Fitting a minibinder to ribosomal protein uL13

On the large ribosomal subunit protein uL13, a surface rich in lysine and arginine runs across helices, strands and neighboring loops. A helical minibinder of 94 residues is modelled over this patch. All structures and outcomes here are computed predictions, and none has been tested experimentally.

The target sequence: MNKTVVPSLNTVERHWYVVDAENQCLGRLATEVASVLRGKNKPTYTPHLDTGDFVVVINADKVKVTGNKASDKLYRRHSGRPGGMKVETFAALQQRIPERIVEKAIKGMLPHNALGRQLFRKLKVYKGAEHPHGAQQPQPYQLNPSASIK

The starting binder: MEELVRSIIKKAENYEEAAEEEDKEQMILLEVLLEEDAEEFEERVEEGDERYREMLRVLKEFLEELDEVYPFQFDKEEFLRLVRSFLRRFKELR

The predicted pose of the binder on its target:
Amino acid sequence: MNKTVVPSLNTVERHWYVVDAENQCLGRLATEVASVLRGKNKPTYTPHLDTGDFVVVINADKVKVTGNKASDKLYRRHSGRPGGMKVETFAALQQRIPERIVEKAIKGMLPHNALGRQLFRKLKVYKGAEHPHGAQQPQPYQLNPSASIK
Amino acid sequence: MEELVRSIIKKAENYEEAAEEEDKEQMILLEVLLEEDAEEFEERVEEGDERYREMLRVLKEFLEELDEVYPFQFDKEEFLRLVRSFLRRFKELR
């Protein structure tokens, strides 16, 4: 049998990357991480197959929201207690649920089908700088560090 | 329970405004907060309360639909249609 026409998922080499979210725009972070999860930067990229890599996001609690809304915008949260409406700034939300915020943003950049759910499982998001994936030796991934050059 | 219903409606109204303004970051945050409310709603609803169980179903359907229409490119009208349909259906059950 040939294996020369259609690549086998069993032969795709997958790498692990660590991405530091500190001081990164949420939208830019999500776009770049989704691209790595999809494998768009790899020669084996195939739009309907999972050929991408694993991504560990650290310091999710330090991601930045673009624009001037972060400290001024109030978000309502129900706490389940009597009189349970609470009001939080983005900064407070970021401290309480940073992993969910980052995960939702990245998920929104992935296909909304079985493939996208499979890609999402390769994403690991952590509030602080520590993560349990040392054995995989994830390599630092540089998010567009020179983007300010015109 | 009624406090939670009011909170959900207010967040969905804020979501509609965010979608009108194309404020994607605000939409993300409100969706996460609505997911938390859905979890609490599911915890508190009783099997015999058919009205609240239907409200929970409508809420969960809305949140699943948002995940399905969040493509690589933004479609404002699709999000507005979904949240407006949710608000009507949810309020009618109230």

Each candidate edits the working design, meaning the best binder so far, and is compared with it.

With valine in place of Glu25, lysine in place of Glu36 and leucine in place of Phe72, does the binder become less sticky? Yes, it is predicted to. No reliable pose emerges, but Val25 cannot keep the side-chain hydrogen bonds to target Thr66, and Lys36 reverses a charge that paired with target Arg96 and Arg100. Either could hurt.

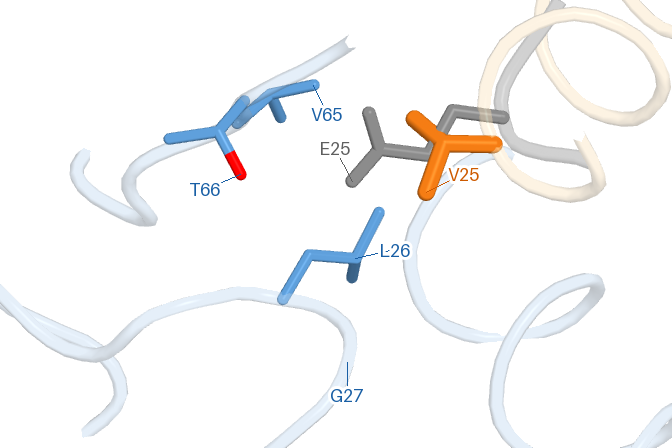
Valine in place of Glu25 near target Val65 and Thr66, with the old side chain gray, the new one orange and target residues blue. Each close-up shows one of several predicted models, with close polar atoms joined by dashes; some don't hold up in repeat predictions, and the text doesn't count them.

Are isoleucine in place of Gln26, lysine in place of Ile28 and alanine in place of Phe72 a help or a hindrance? A large predicted hindrance. The binder's placement becomes uncertain. Gln26 had hydrogen-bonded to target Tyr75, Phe72 lay against target Met109 through Pro111, and Ile28 touched target Lys104, which another lysine might repel.

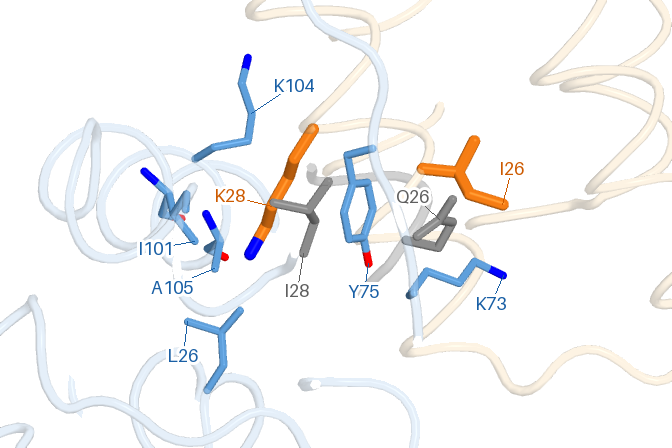
Lysine in place of Ile28 and isoleucine in place of Gln26, overlaid on the earlier pose near target Tyr75 and Lys104.

Tighter or looser binding with valine in place of Ile28 and tyrosine in place of Met55? Tighter, by prediction, and both edits enter the working design. On the binder's second helix, the smaller Val28 still meets target Lys104 and Ala105, while nearby Glu25 gains contact with target Leu26 and Gly27. Tyr55 has no lasting target contact, though an indirect contribution is possible.

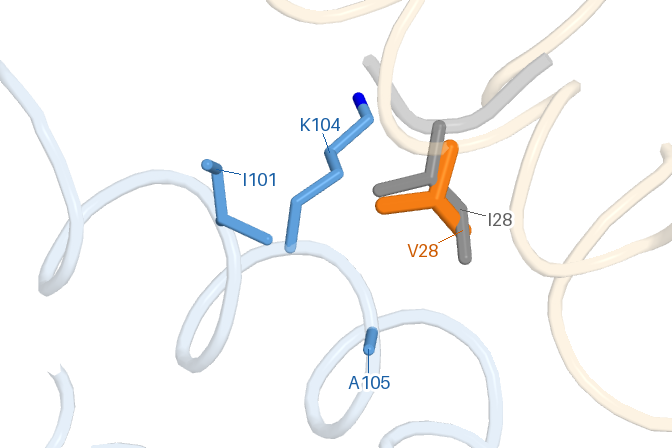
Valine in place of Ile28, beside target Ile101, Lys104 and Ala105.

Arginine in place of both Glu68 and Gln73: good idea or bad? Bad, as predicted binding drops sharply. Arg68 makes a backbone hydrogen bond to target His112, but the binder shifts, and its first helix loses contacts with target Arg76 and His78. Extra positive charge may sit poorly near this basic surface.

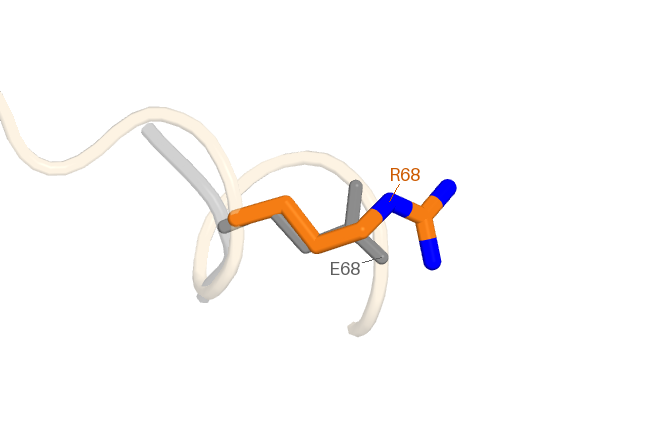
Arginine in place of Glu68, with the old binder overlaid on the new pose.

Would you expect tryptophan in place of Glu25 and aspartate in place of Gln26 to destabilize the complex? Yes, that is the prediction. Asp26 gains a salt bridge to target Lys73, but Trp25 gives up glutamate's hydrogen bonds to target Leu26, Gly27 and Thr66, which may be worth more.

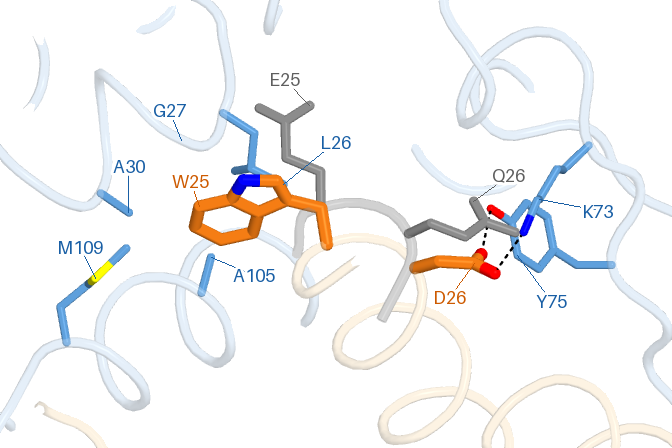
Tryptophan in place of Glu25 and aspartate in place of Gln26, near target Leu26, Lys73 and Tyr75.

Do tyrosine in place of Glu17 and threonine in place of Arg44 leave affinity intact? No, predicted affinity drops. Position 17 has no steady target partner either way. The long Arg44 reached the backbone of target Gly80, and threonine loses that hydrogen bond, a plausible cost.

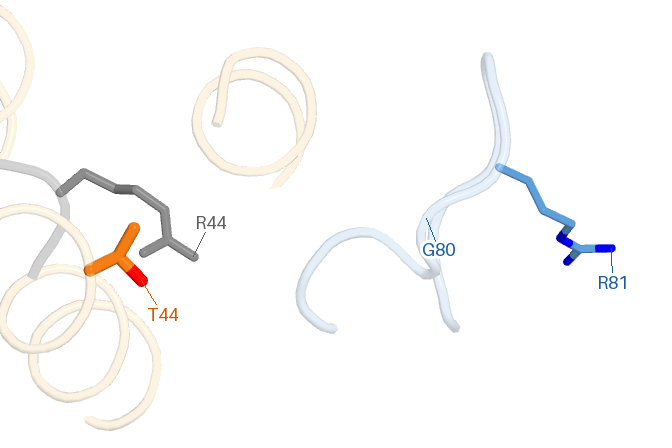
Threonine in place of Arg44, near target Gly80 and Arg81.

Does the binder become less sticky with aspartate in place of Ser7 and isoleucine in place of Val28? Yes, in the model. Asp7 adds a salt bridge to target Arg76 and Ile28 keeps valine's partners, so the contacts do not explain the decline.

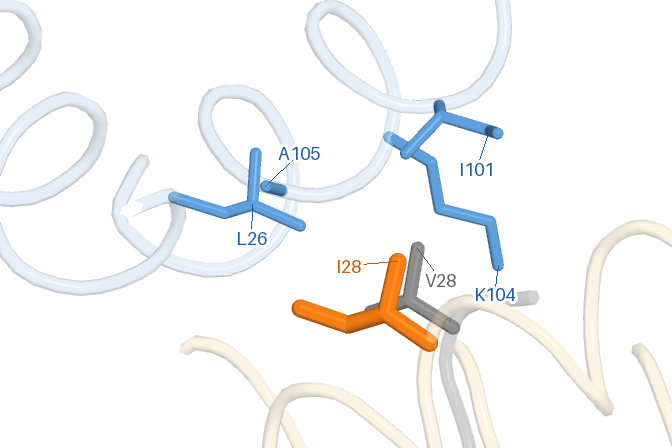
Isoleucine in place of Val28, among target Leu26, Ile101, Lys104 and Ala105.

What is the verdict on isoleucine in place of Val28 with asparagine in place of Phe72? A major hindrance to predicted binding, with no dependable pose. Phe72, in a binder loop, rested on target Leu110 and Pro111, and a small polar side chain probably covers those nonpolar residues poorly.

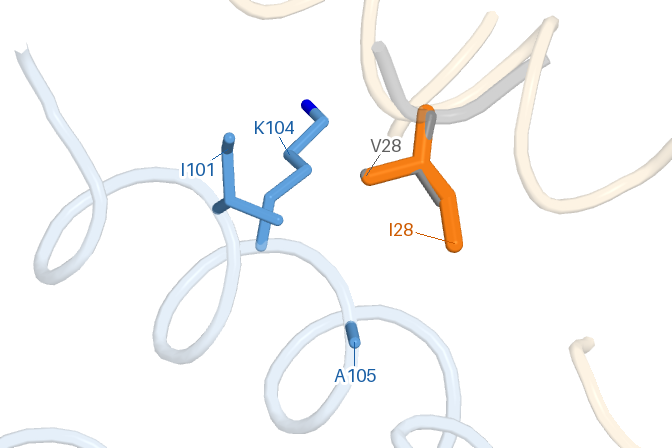
Isoleucine in place of Val28, near target Ile101, Lys104 and Ala105.

Tighter or looser after glutamate in place of Gln26, isoleucine in place of Val28 and tyrosine in place of Phe72? Far looser, the model predicts. The edits look conservative, yet the binder finds no convincing position. Tyrosine's hydroxyl may suit the nonpolar site badly, but its effect cannot be separated from the others.

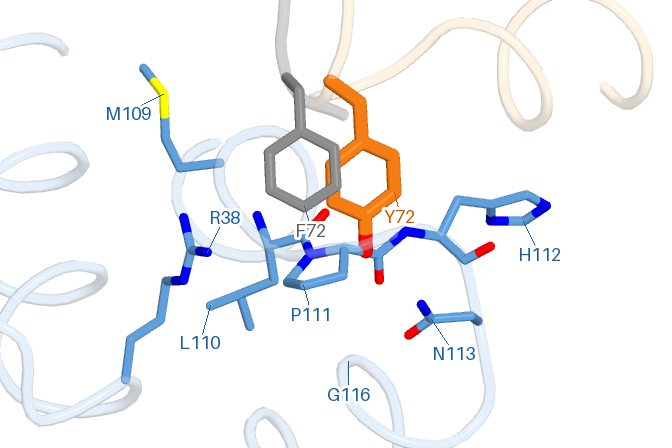
Tyrosine in place of Phe72, overlaid on the earlier pose near target Met109, Leu110 and Pro111.

Is phenylalanine in place of Glu3 with tryptophan in place of Gln26 a good idea? No, computed binding drops. Phe3 settles against target His78 and Met85, and Trp26 against target Lys69, Lys73 and Tyr75. The added packing may not repay the loss of glutamine's hydrogen bond to Tyr75.

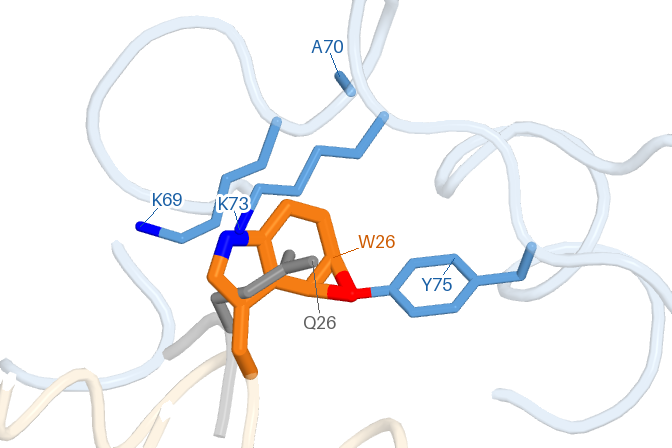
Tryptophan in place of Gln26, beside target Lys69, Lys73 and Tyr75.

Should tyrosine in place of Glu36 and histidine in place of Asp67 destabilize the complex? Yes, severely, according to the prediction. The new contacts are uncertain, but both edits remove negative charge. Glu36 had formed salt bridges with target Arg96 and Arg100, while Asp67 only grazed target Lys104, Lys107 and His112.

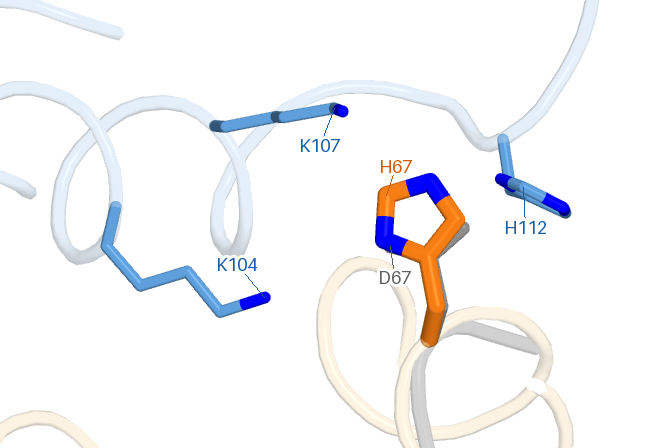
Histidine in place of Asp67, overlaid on the earlier pose near target Lys104, Lys107 and His112.

Is affinity intact with lysine in place of Glu17 and arginine in place of Glu68? No, it is expected to fall. Despite new salt bridges from binder Asp23 and Glu25 to target Lys69, binder Lys11 loses its hydrogen bond to target Arg76, and binder Tyr70 leaves target Gly108. The charge reversals may act indirectly.

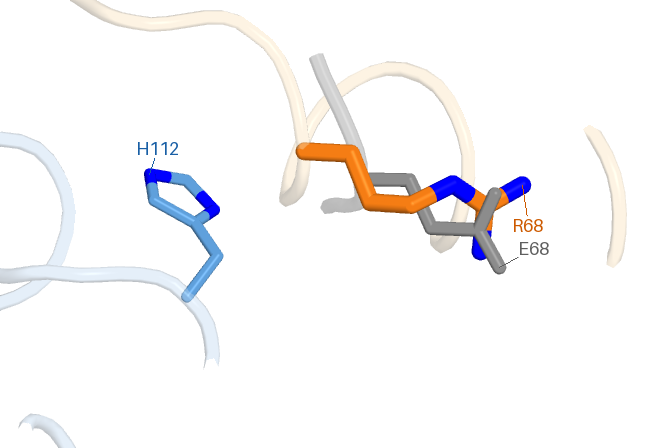
Arginine in place of Glu68, near target His112.

With tryptophan in place of Lys11 and aspartate in place of Glu17, is the binder less sticky? Yes, as modelled. Trp11 leans on target Tyr75 instead of bonding to the backbone of target Arg76. The binder shifts, and its Gln26 and Leu29 stop packing against Tyr75, suggesting that the bulky ring displaces useful contacts.

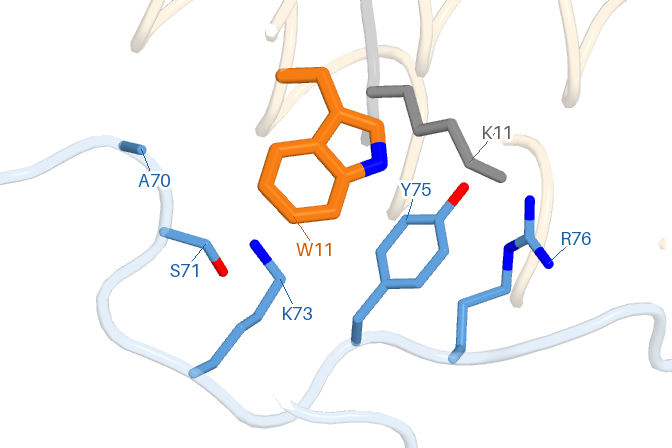
Tryptophan in place of Lys11, near target Tyr75 and Arg76.

Isoleucine in place of Leu29 with arginine in place of Glu68: help, hindrance or neither? A predicted help, and both join the working design. Ile29 keeps target Tyr75 and Phe90 but leaves Ile101, while position 68 still only brushes target His112. Binder Glu25 and Pro71 gain packing on target Thr66 and Leu110, respectively. Isoleucine's branching may seat the helix better, though no candidate tests it alone.

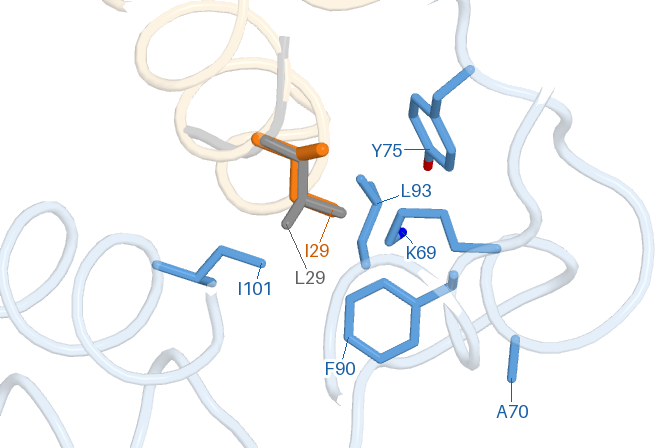
Isoleucine in place of Leu29, among target Tyr75, Phe90, Leu93 and Ile101.

Tighter or looser with valine in place of Ser7, aspartate in place of Asn14 and leucine in place of Pro71? Tighter in the model, so all three carry forward. Where serine skimmed target Arg76, Val7 packs against Arg76, Arg77 and Met85. Leu71 trades proline's contacts with target Leu110 through His112 for packing and a backbone hydrogen bond at Gly108, perhaps using the amide hydrogen that proline lacks. Asp14 finds no steady partner.

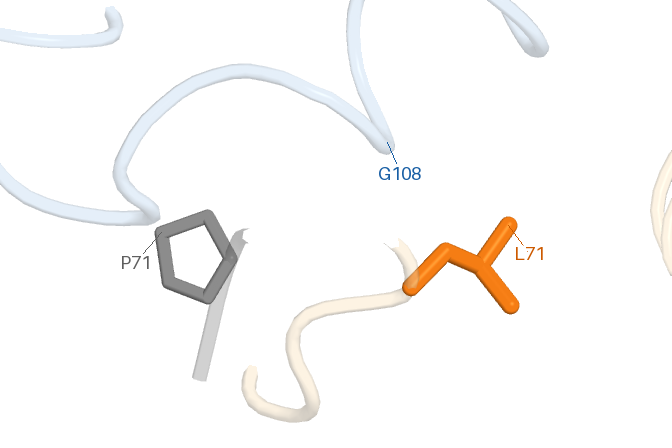
Leucine in place of Pro71 beside target Gly108, with the old binder overlaid on the new pose.

Do serine in place of Lys10 and glycine in place of Phe72 preserve affinity? No, predicted affinity falls steeply, and no trustworthy pose remains. Lys10 had no regular target contact, whereas Phe72 touched target Met109 and bonded backbone to backbone with target Gly108. Glycine removes the ring and may loosen the loop.

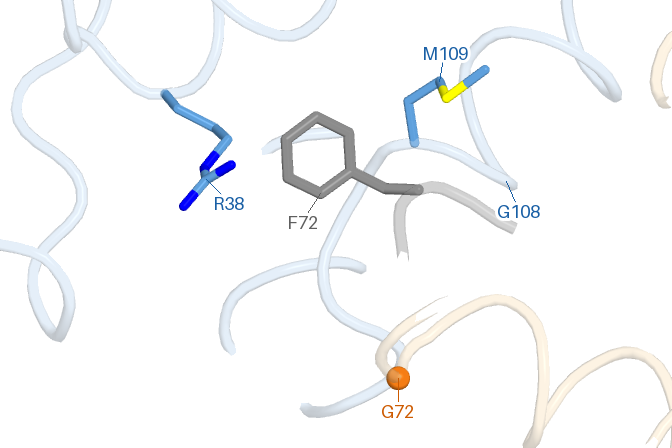
Glycine in place of Phe72, overlaid on the earlier pose near target Arg38, Gly108 and Met109.

The best design carries Val7, Asp14, Val28, Ile29, Tyr55, Arg68 and Leu71. It is predicted to bind far better than the start, with a confidently modelled interface.

Its sequence: MEELVRVIIKKAEDYEEAAEEEDKEQMVILEVLLEEDAEEFEERVEEGDERYREYLRVLKEFLEELDRVYLFQFDKEEFLRLVRSFLRRFKELR

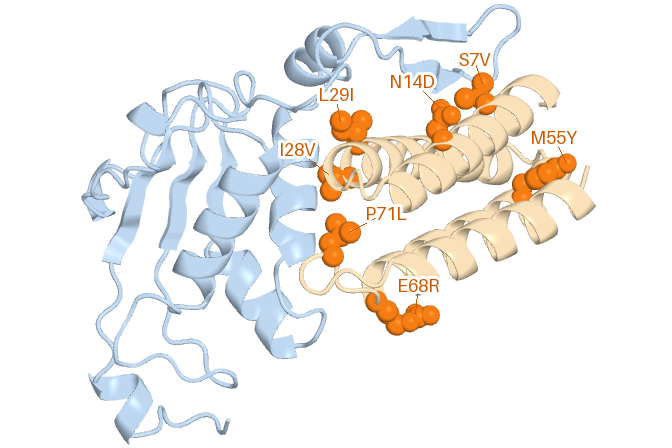
The final complex, with the target pale blue, the binder pale orange and side chains that differ from the start as orange spheres.

Against this target, the predictions favor an acidic second helix with a compact nonpolar center. Binder Glu31, Glu35, Glu36 and Glu39 meet the target's Arg96, Arg100 and Lys104, while binder Val28, Ile29, Val32 and Leu33 cover the area around target Tyr75, Phe90 and Lys104. They also favor hydrogen-bonding side chains at binder Lys11, Glu25, Gln26 and Arg44, a small nonpolar residue at position 7, and a loop that lays Leu71 and Phe72 along target Gly108 and Met109.

The predictions disfavor trading those hydrogen bonds for bulky rings, removing the charge of binder Glu36, or replacing its Phe72, even with tyrosine. Because the edits always come in groups, each of these preferences remains an inference.